# Fitting an antibody Fv to a Herbaspirillum Imm45 immunity protein

A surface that mixes aromatic rings, prolines and charged side chains poses a chemical problem: a binder must cover the nonpolar groups without stripping water from charges that it cannot pair. The target here, an Imm45 family immunity protein from Herbaspirillum, offers such a site, built mostly from loops.

Target sequence: MDSDSHEKSLMSWQKLLTADLEEIAAGSVFRVKAQWPYEEFVDLMLVYLPGENTLHALIVCTGMKAGRVLVKLPLASDCGGRAISKDWIVENWNEWIYPDSLIADVLVTRRYEVSF

Starting antibody Fv: VH: QITLKESGPTLVKPTQTLTLTCTFSGFSISEDDLVFSWIRQPPGKALEWLASIYDNDAKWNNPSLKSRLTVTKDTSKNQVVLTMTNMDPVDTATYYCARGDGVTLFTFVIKVWGQGTLVTVSS VL: DIQMTQSPSSLSTSVGDRVTITCRASQGISIYLAWYQQKPGKAPKLLIYAASKLQSGVASRFSGSGSGTDFTFTISSLQPEDVATYFCQQYYEPPYTFGQGTKLEIK

Modelled complex:
């Protein structure tokens, strides 16, 4: 495999705001801009993590803070099938997830792709 | 209750080195998602950010002063220390330490300030 | 460096009046703006962050709005305890910079 496989992997990311999705399934990954002195970008995975008044959470996948639970999402985010509503997360991004980020800059993918 | 207290000399002669210590109570400075900063306010002037030390031990020093500034943590004493060399009368100001709390993974806003200590630089 | 220009520099008004203070950044800072209150002889206190988010324990008469370069801080109904100097501060990129302040007084 050569540079073409690498370019194809990068093309799996979509802008969250304009992605043609109604639901975002657990295992999906958001890519957000970080700020100095941290990484340029950080990935957050949507996970199914049932708890008191929550079904889903975002965990940090990359960078210095990888492995941290960023936020447990409220039940209102859930749309069944271990998924959250895209409309909900777009409307509530700044309040619940990353209050300083611009939603237009958030990228999303259905899952990490693995190349062998 | 979270408290921050600046300590150090209040009168310094020109060319001397200023050392200020911030002592924190009510939490450990080794907690994640905290950043510690020194900020000064000259009499009648705007606040000026001097230095920060982040939870990954990265340090930022104001470029206009950067060779003069050193910021360090001492987790055993729960203290953050600012050293500023070659003091000049223009450095006369109230010096604050501050705790920044993470509002995102990677941005911080000062939610707690020390009371400040006036440092006068004079012959 | 990002310069923060605050207006007005001082303001004198009556209890119950609406107070508006503006802050302009020399370049775009998205929503990375905070507002502080500083009373004489005291350290600053955070009121607003992310341009419009009210800090916990802060009275609801305080509010903020704006994005990009132009920001507004509002006290909906001035109270006697609101006499202070108010500062904006950008936290978009270092050096984090403050406005010169607005001194608020009651007539």

The prefixes H: and L: mark the binder's heavy and light chains, and residues without a prefix belong to the target. Numbering is sequential along each chain. Each design makes one or more swaps in the parent, the best design so far. All structures and effects described here are predictions from models, untested by experiment.

## H:T104V

In the starting parent, H:T104 in CDR-H3 rests against Y98, P99 and D100. Swapping it for valine lowers predicted affinity, and the parent stays.

The design has no reliable pose from which to read contacts. Valine keeps threonine's shape but trades its hydroxyl for a methyl, so the polar group probably matters here.

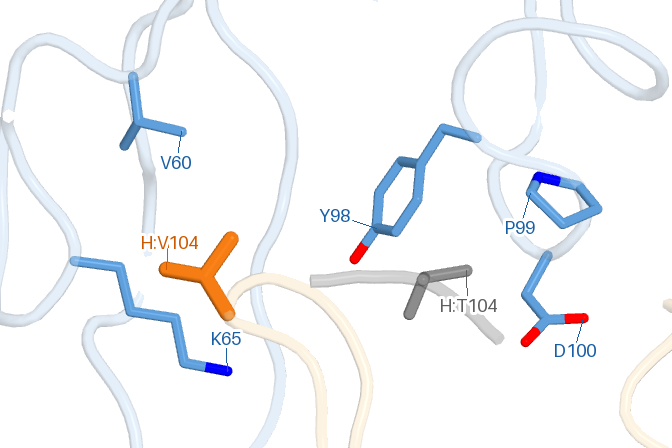
H:T104V laid onto the parent's pose, with the old side chain in gray, the new one in orange and target residues, including Y98, P99 and D100, in blue. Each close-up shows one of several predicted models, with close polar atoms joined by dashes; the discussion ignores those that don't recur across predictions.

## H:T104D

The same threonine, beside Y98, P99 and D100, now becomes aspartate. The modelled interaction gets much weaker.

The binding geometry is again uncertain, but a carboxylate could repel D100 and would be costly to bury. Together with valine, this suggests a preference for a polar but uncharged side chain.

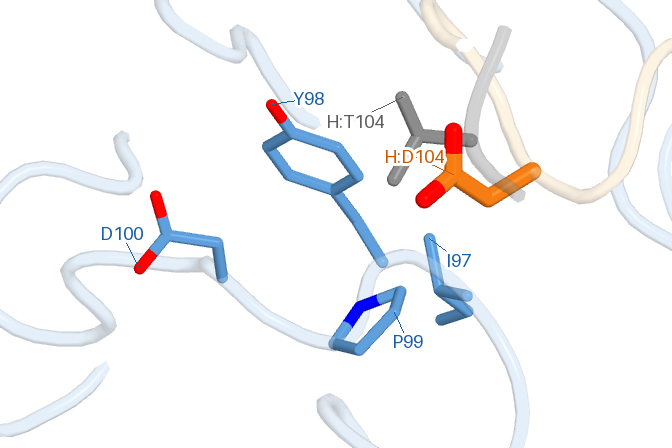
H:T104D with target residues I97, Y98, P99 and D100.

## H:Y54W

H:Y54 in CDR-H2 lies against W36 and P37, and this design replaces it with tryptophan. Predicted affinity decreases sharply.

No dependable pose emerges. The larger double ring may not fit where tyrosine does, since aromatic residues differ in shape as well as in hydrogen bonding.

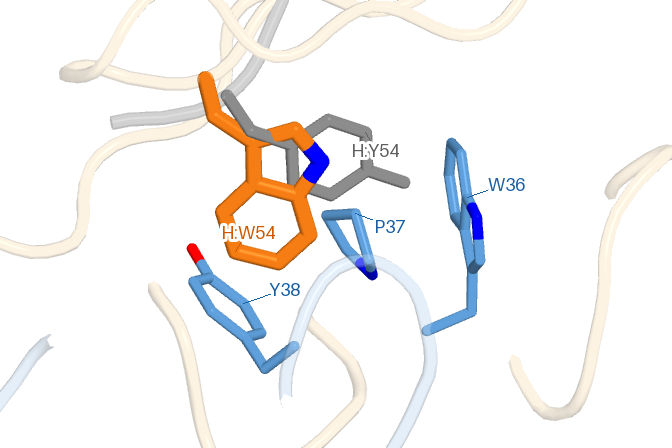
H:Y54W laid onto the parent's pose, beside W36, P37 and Y38.

## H:N56I and H:A58M

H:N56 touches Y38 and M64, while H:A58 meets P37. With isoleucine and methionine in their respective places, the modelled interface deteriorates badly.

The new contacts cannot be assigned with confidence. Either a branched side chain or a much longer one might crowd these target loops, but the design does not separate the swaps.

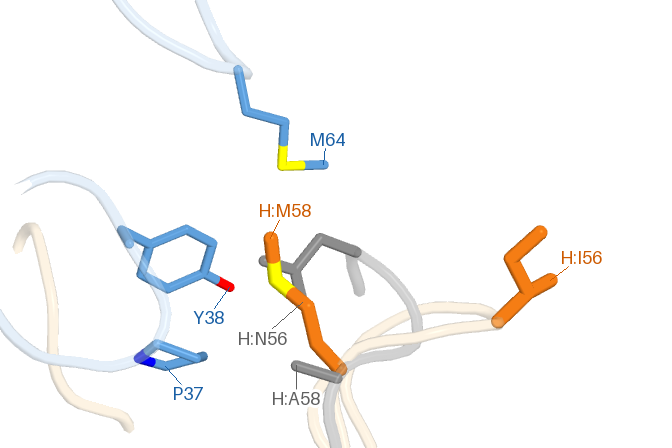
H:N56I and H:A58M laid onto the parent's pose, near P37, Y38 and M64.

## H:F106N

The ring of H:F106 in CDR-H3 sits among A34, Q35, Y38 and V42. When asparagine replaces it, predicted affinity is far lower.

The model gives no trustworthy placement for this design. A small amide likely cannot replace the broad nonpolar surface that phenylalanine offers these neighbours.

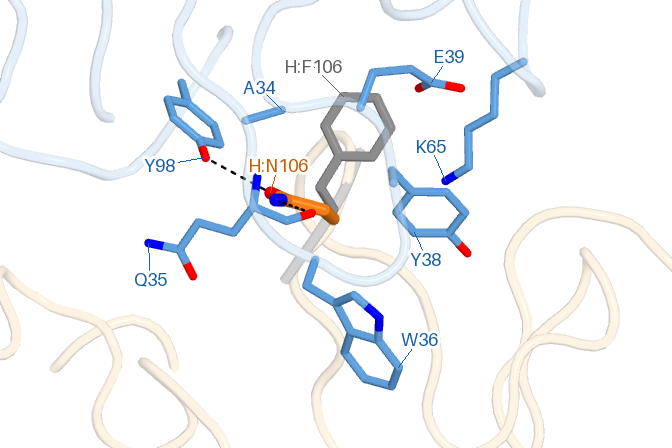
H:F106N with surrounding target residues, including A34, Q35, Y38 and K65.

## H:D32E and L:Y32N

H:D32 in CDR-H1, which has no lasting target contact, becomes glutamate. L:Y32 in CDR-L1, which lies against D100 and hydrogen-bonds to its backbone, becomes asparagine. Predicted affinity increases, and this design becomes the parent.

H:E32 forms a salt bridge with R68, plausibly because its extra methylene brings the charge within reach. L:N32 hydrogen-bonds to D100, and H:Y54 gains contact with Y38. Either swap, or both, could account for the gain.

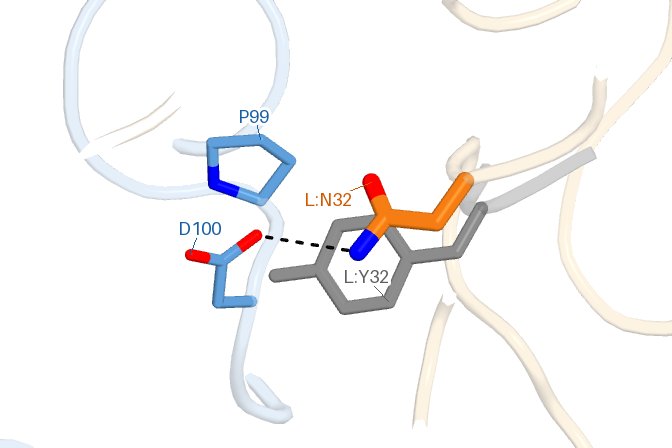
L:Y32N near P99 and D100, with the old binder laid onto the new pose.

## H:K59Q and H:F106D

H:K59, which only grazes W36, becomes glutamine. H:F106, surrounded in this parent by A34, Q35, Y38, V42, K65 and Y98, becomes aspartate. The modelled interaction is far weaker, so neither swap is kept.

No reliable pose is available. Placing a charge in the ring's largely nonpolar niche is the likelier cause, given the asparagine result, although the glutamine may contribute.

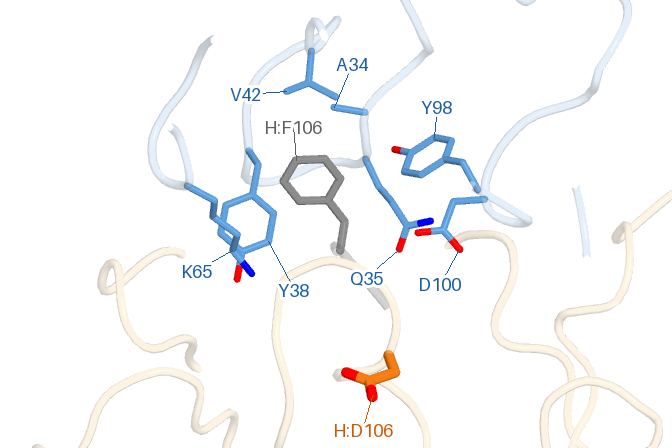
H:F106D laid onto the parent's pose, among residues including A34, Y38, V42 and K65.

## H:K59E and H:F108Y

This design turns H:K59, at the fringe of W36, into glutamate, and H:F108, which rests on Y38, into tyrosine. Predicted affinity is essentially unchanged, and the parent stays.

H:E59 still only brushes W36, while H:Y108 hydrogen-bonds to Y38 and K65. New hydrogen bonds may merely replace those made with water, or the effects of the swaps may cancel.

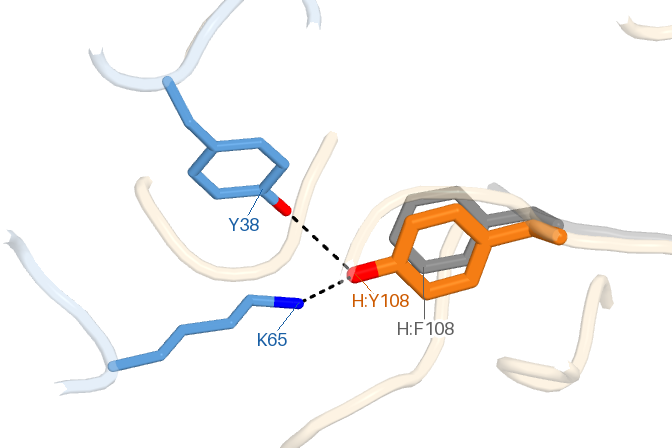
H:F108Y with target residues Y38 and K65.

## L:I31L

L:I31 in CDR-L1 touches P99 in the parent. Changing it to its isomer leucine improves the modelled interface, and the swap is carried forward.

L:L31 lies against D100 and L102. In CDR-H3, H:V103 gains contact with P99, H:T104 with Y98 and H:L105 with R68, while CDR-H2 gives up some contacts with P37 and Y38. Moving the branch point away from the backbone may let the Fv settle differently on the target.

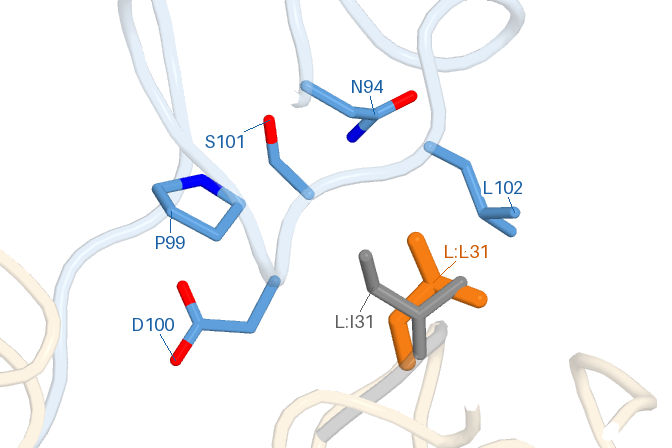
L:I31L near P99, D100 and L102, with the old binder laid onto the new pose.

## L:N32K

In the new parent, L:N32 makes only glancing contact with Q35 and D100. With lysine here, the modelled interaction gets stronger, and this design takes over as parent.

L:K32 lies along Q35 and D100 and hydrogen-bonds to the D100 backbone, although H:F106 loses contact with Y98 and L:Y92 with K33. Lysine's reach probably helps, as the original tyrosine also reaches that backbone. Its charge may suit the acidic neighbour, but no salt bridge appears between them.

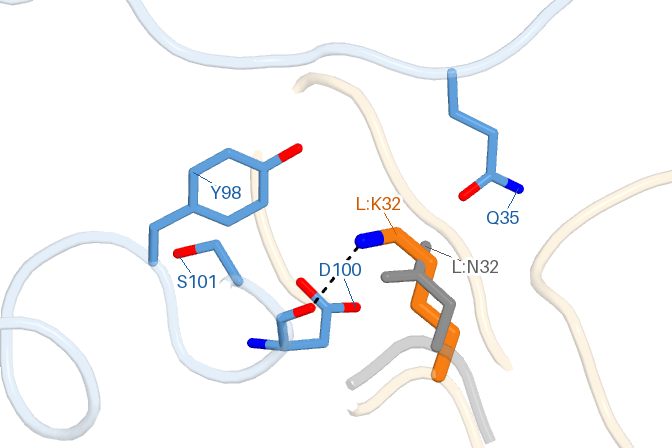
L:N32K with target residues Q35, Y98, D100 and S101.

## H:T104R and H:T107R

H:T104 now rests on Y98, while H:T107 fits against Q35, Y98 and D100 and hydrogen-bonds to D100. Both become arginine. The result is a large decrease in predicted affinity.

H:R104 hydrogen-bonds to the W96 backbone, and H:R107 touches P99 and forms a salt bridge with D100. However, H:V103 loses P99 and D100, and L:K32 trades its backbone bond for one to Q35. The long side chains seem to disturb a close fit by more than their new bonds repay.

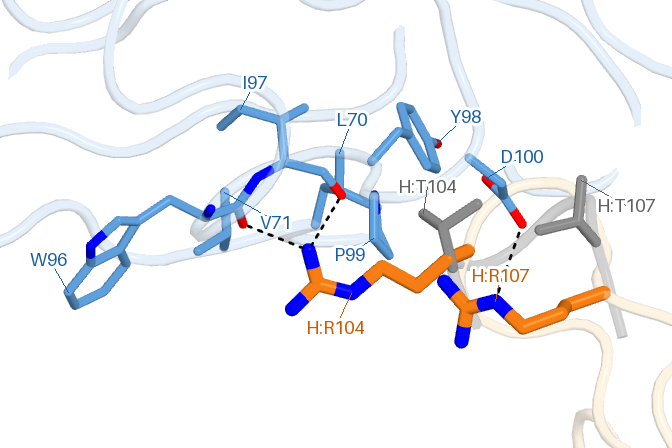
H:T104R and H:T107R with target residues including W96, Y98, P99 and D100.

## H:T107L

Here H:T107 alone, the neighbour of Q35 and Y98 and a hydrogen-bond partner of D100, becomes leucine. The modelled interface deteriorates severely, and threonine stays.

Leucine scarcely reaches D100. H:V103 again loses P99 and D100, and H:L105 loses its backbone hydrogen bond with K65. Gains elsewhere, including a salt bridge from L:K32 to D100, do not compensate. The position appears to need threonine's compact size, its hydroxyl, or both.

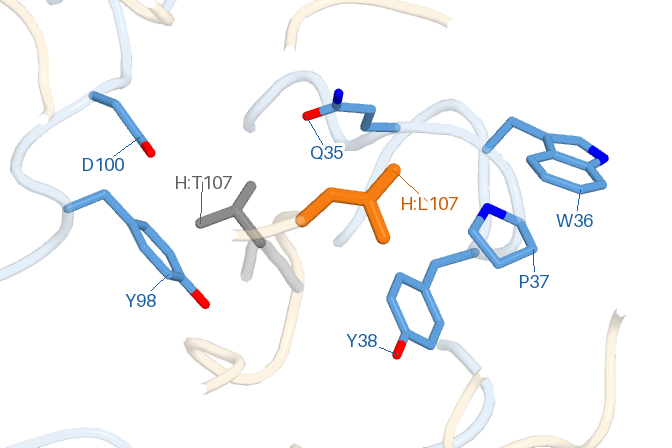
H:T107L with target residues including Q35, Y98 and D100.

## H:N56L and H:F106Y

Leucine replaces H:N56, which touches M64, and tyrosine replaces H:F106, now nestled among A34, V42, V60 and K65. Predicted affinity is much lower than the parent's.

H:L56 finds no stable contact, while H:Y106 sits against A34, Y38, V42 and V60. H:Y54 loses W36 and gains M64, and H:D55 loses its bonds to Y38 and K65. Burial of the added hydroxyl or a disturbance of CDR-H2 could be responsible, and neither swap is tested alone.

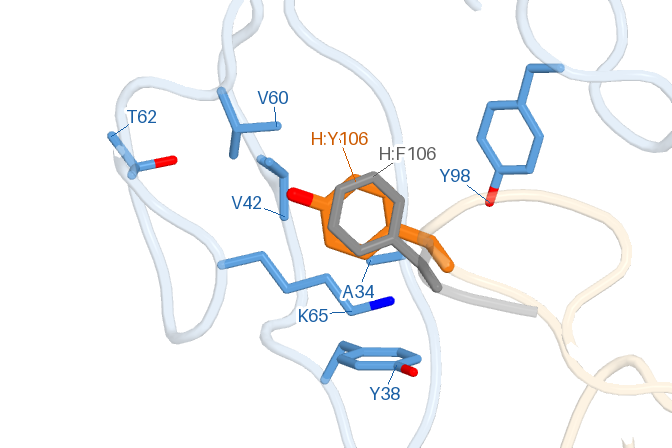
H:F106Y among target residues including A34, Y38, V42 and V60.

## H:F106N and L:K32S

H:F106, in its niche of A34, V42, V60 and K65, becomes asparagine. L:K32, which contacts Q35 and D100, becomes serine. The modelled interaction gets weaker, and the parent is retained.

H:N106 touches A34 and Y38 and hydrogen-bonds to Y98, but misses the valines. L:S32 hardly reaches Q35 or D100, L:Y91 loses its hydrogen bonds to them, and L:K53 loses its salt bridge with E95. Both shortened side chains plausibly leave gaps.

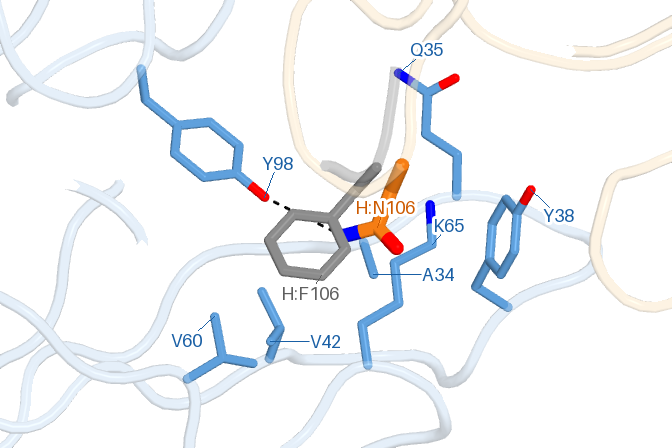
H:F106N with target residues including A34, Y38, V42, V60 and Y98.

## H:D55M

H:D55 in CDR-H2 hydrogen-bonds to Y38 and forms a salt bridge with K65. Methionine in its place leaves predicted affinity about the same, and the swap is not adopted.

H:M55 holds no persistent contact. Nearby packing rearranges: H:V35 meets P37 and H:S52 meets W36, while H:A58 and H:Y54 lose those respective partners. The new packing may compensate, or aspartate's bonds may be worth little once the cost of shedding water is paid.

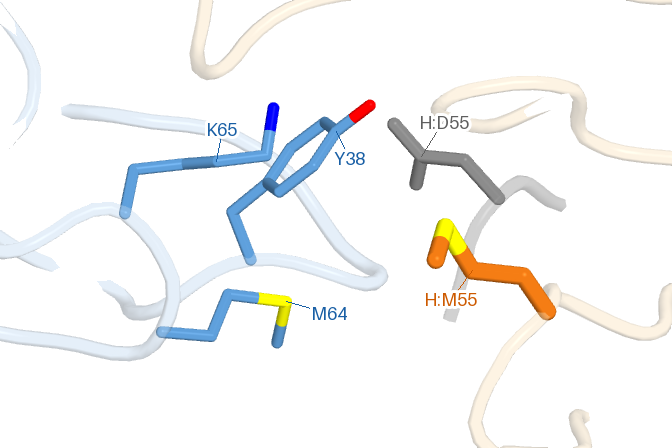
H:D55M with target residues Y38, M64 and K65.

## The resulting Fv and what this target wants

The best design overall differs from the start by H:D32E, L:I31L and L:Y32K. Its predicted affinity is far higher, and its interface is modelled with confidence.

Its sequence: VH: QITLKESGPTLVKPTQTLTLTCTFSGFSISEEDLVFSWIRQPPGKALEWLASIYDNDAKWNNPSLKSRLTVTKDTSKNQVVLTMTNMDPVDTATYYCARGDGVTLFTFVIKVWGQGTLVTVSS VL: DIQMTQSPSSLSTSVGDRVTITCRASQGISLKLAWYQQKPGKAPKLLIYAASKLQSGVASRFSGSGSGTDFTFTISSLQPEDVATYFCQQYYEPPYTFGQGTKLEIK

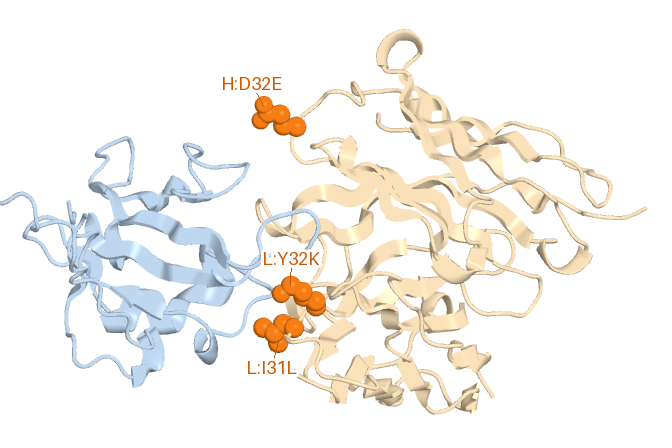
The whole final complex, with the target in pale blue, the binder in pale orange and the side chains changed from the start as orange spheres.

The predictions favor a closely fitted CDR-H3, with phenylalanine at H:106 against A34, V42 and V60, and compact, neutral threonines at H:104 and H:107 beside the loop from Y98 to D100. On the light chain, they favor leucine at L:31 against D100 and L102, and lysine at L:32 to reach the D100 backbone. Tyrosine is preferred to tryptophan at H:54, over W36 and P37. Acidic H:E32 and H:D33 face the basic patch of K65 and R68, though their separate contributions are untested, while H:D55 appears replaceable.

The changes to avoid, according to the models, are small polar residues at H:106, charge or bulk at the threonines, loss of the H:T104 hydroxyl, and larger nonpolar residues at H:56 and H:58 together. An added hydrogen bond or salt bridge is no guarantee of higher predicted affinity, especially when the surrounding fit suffers.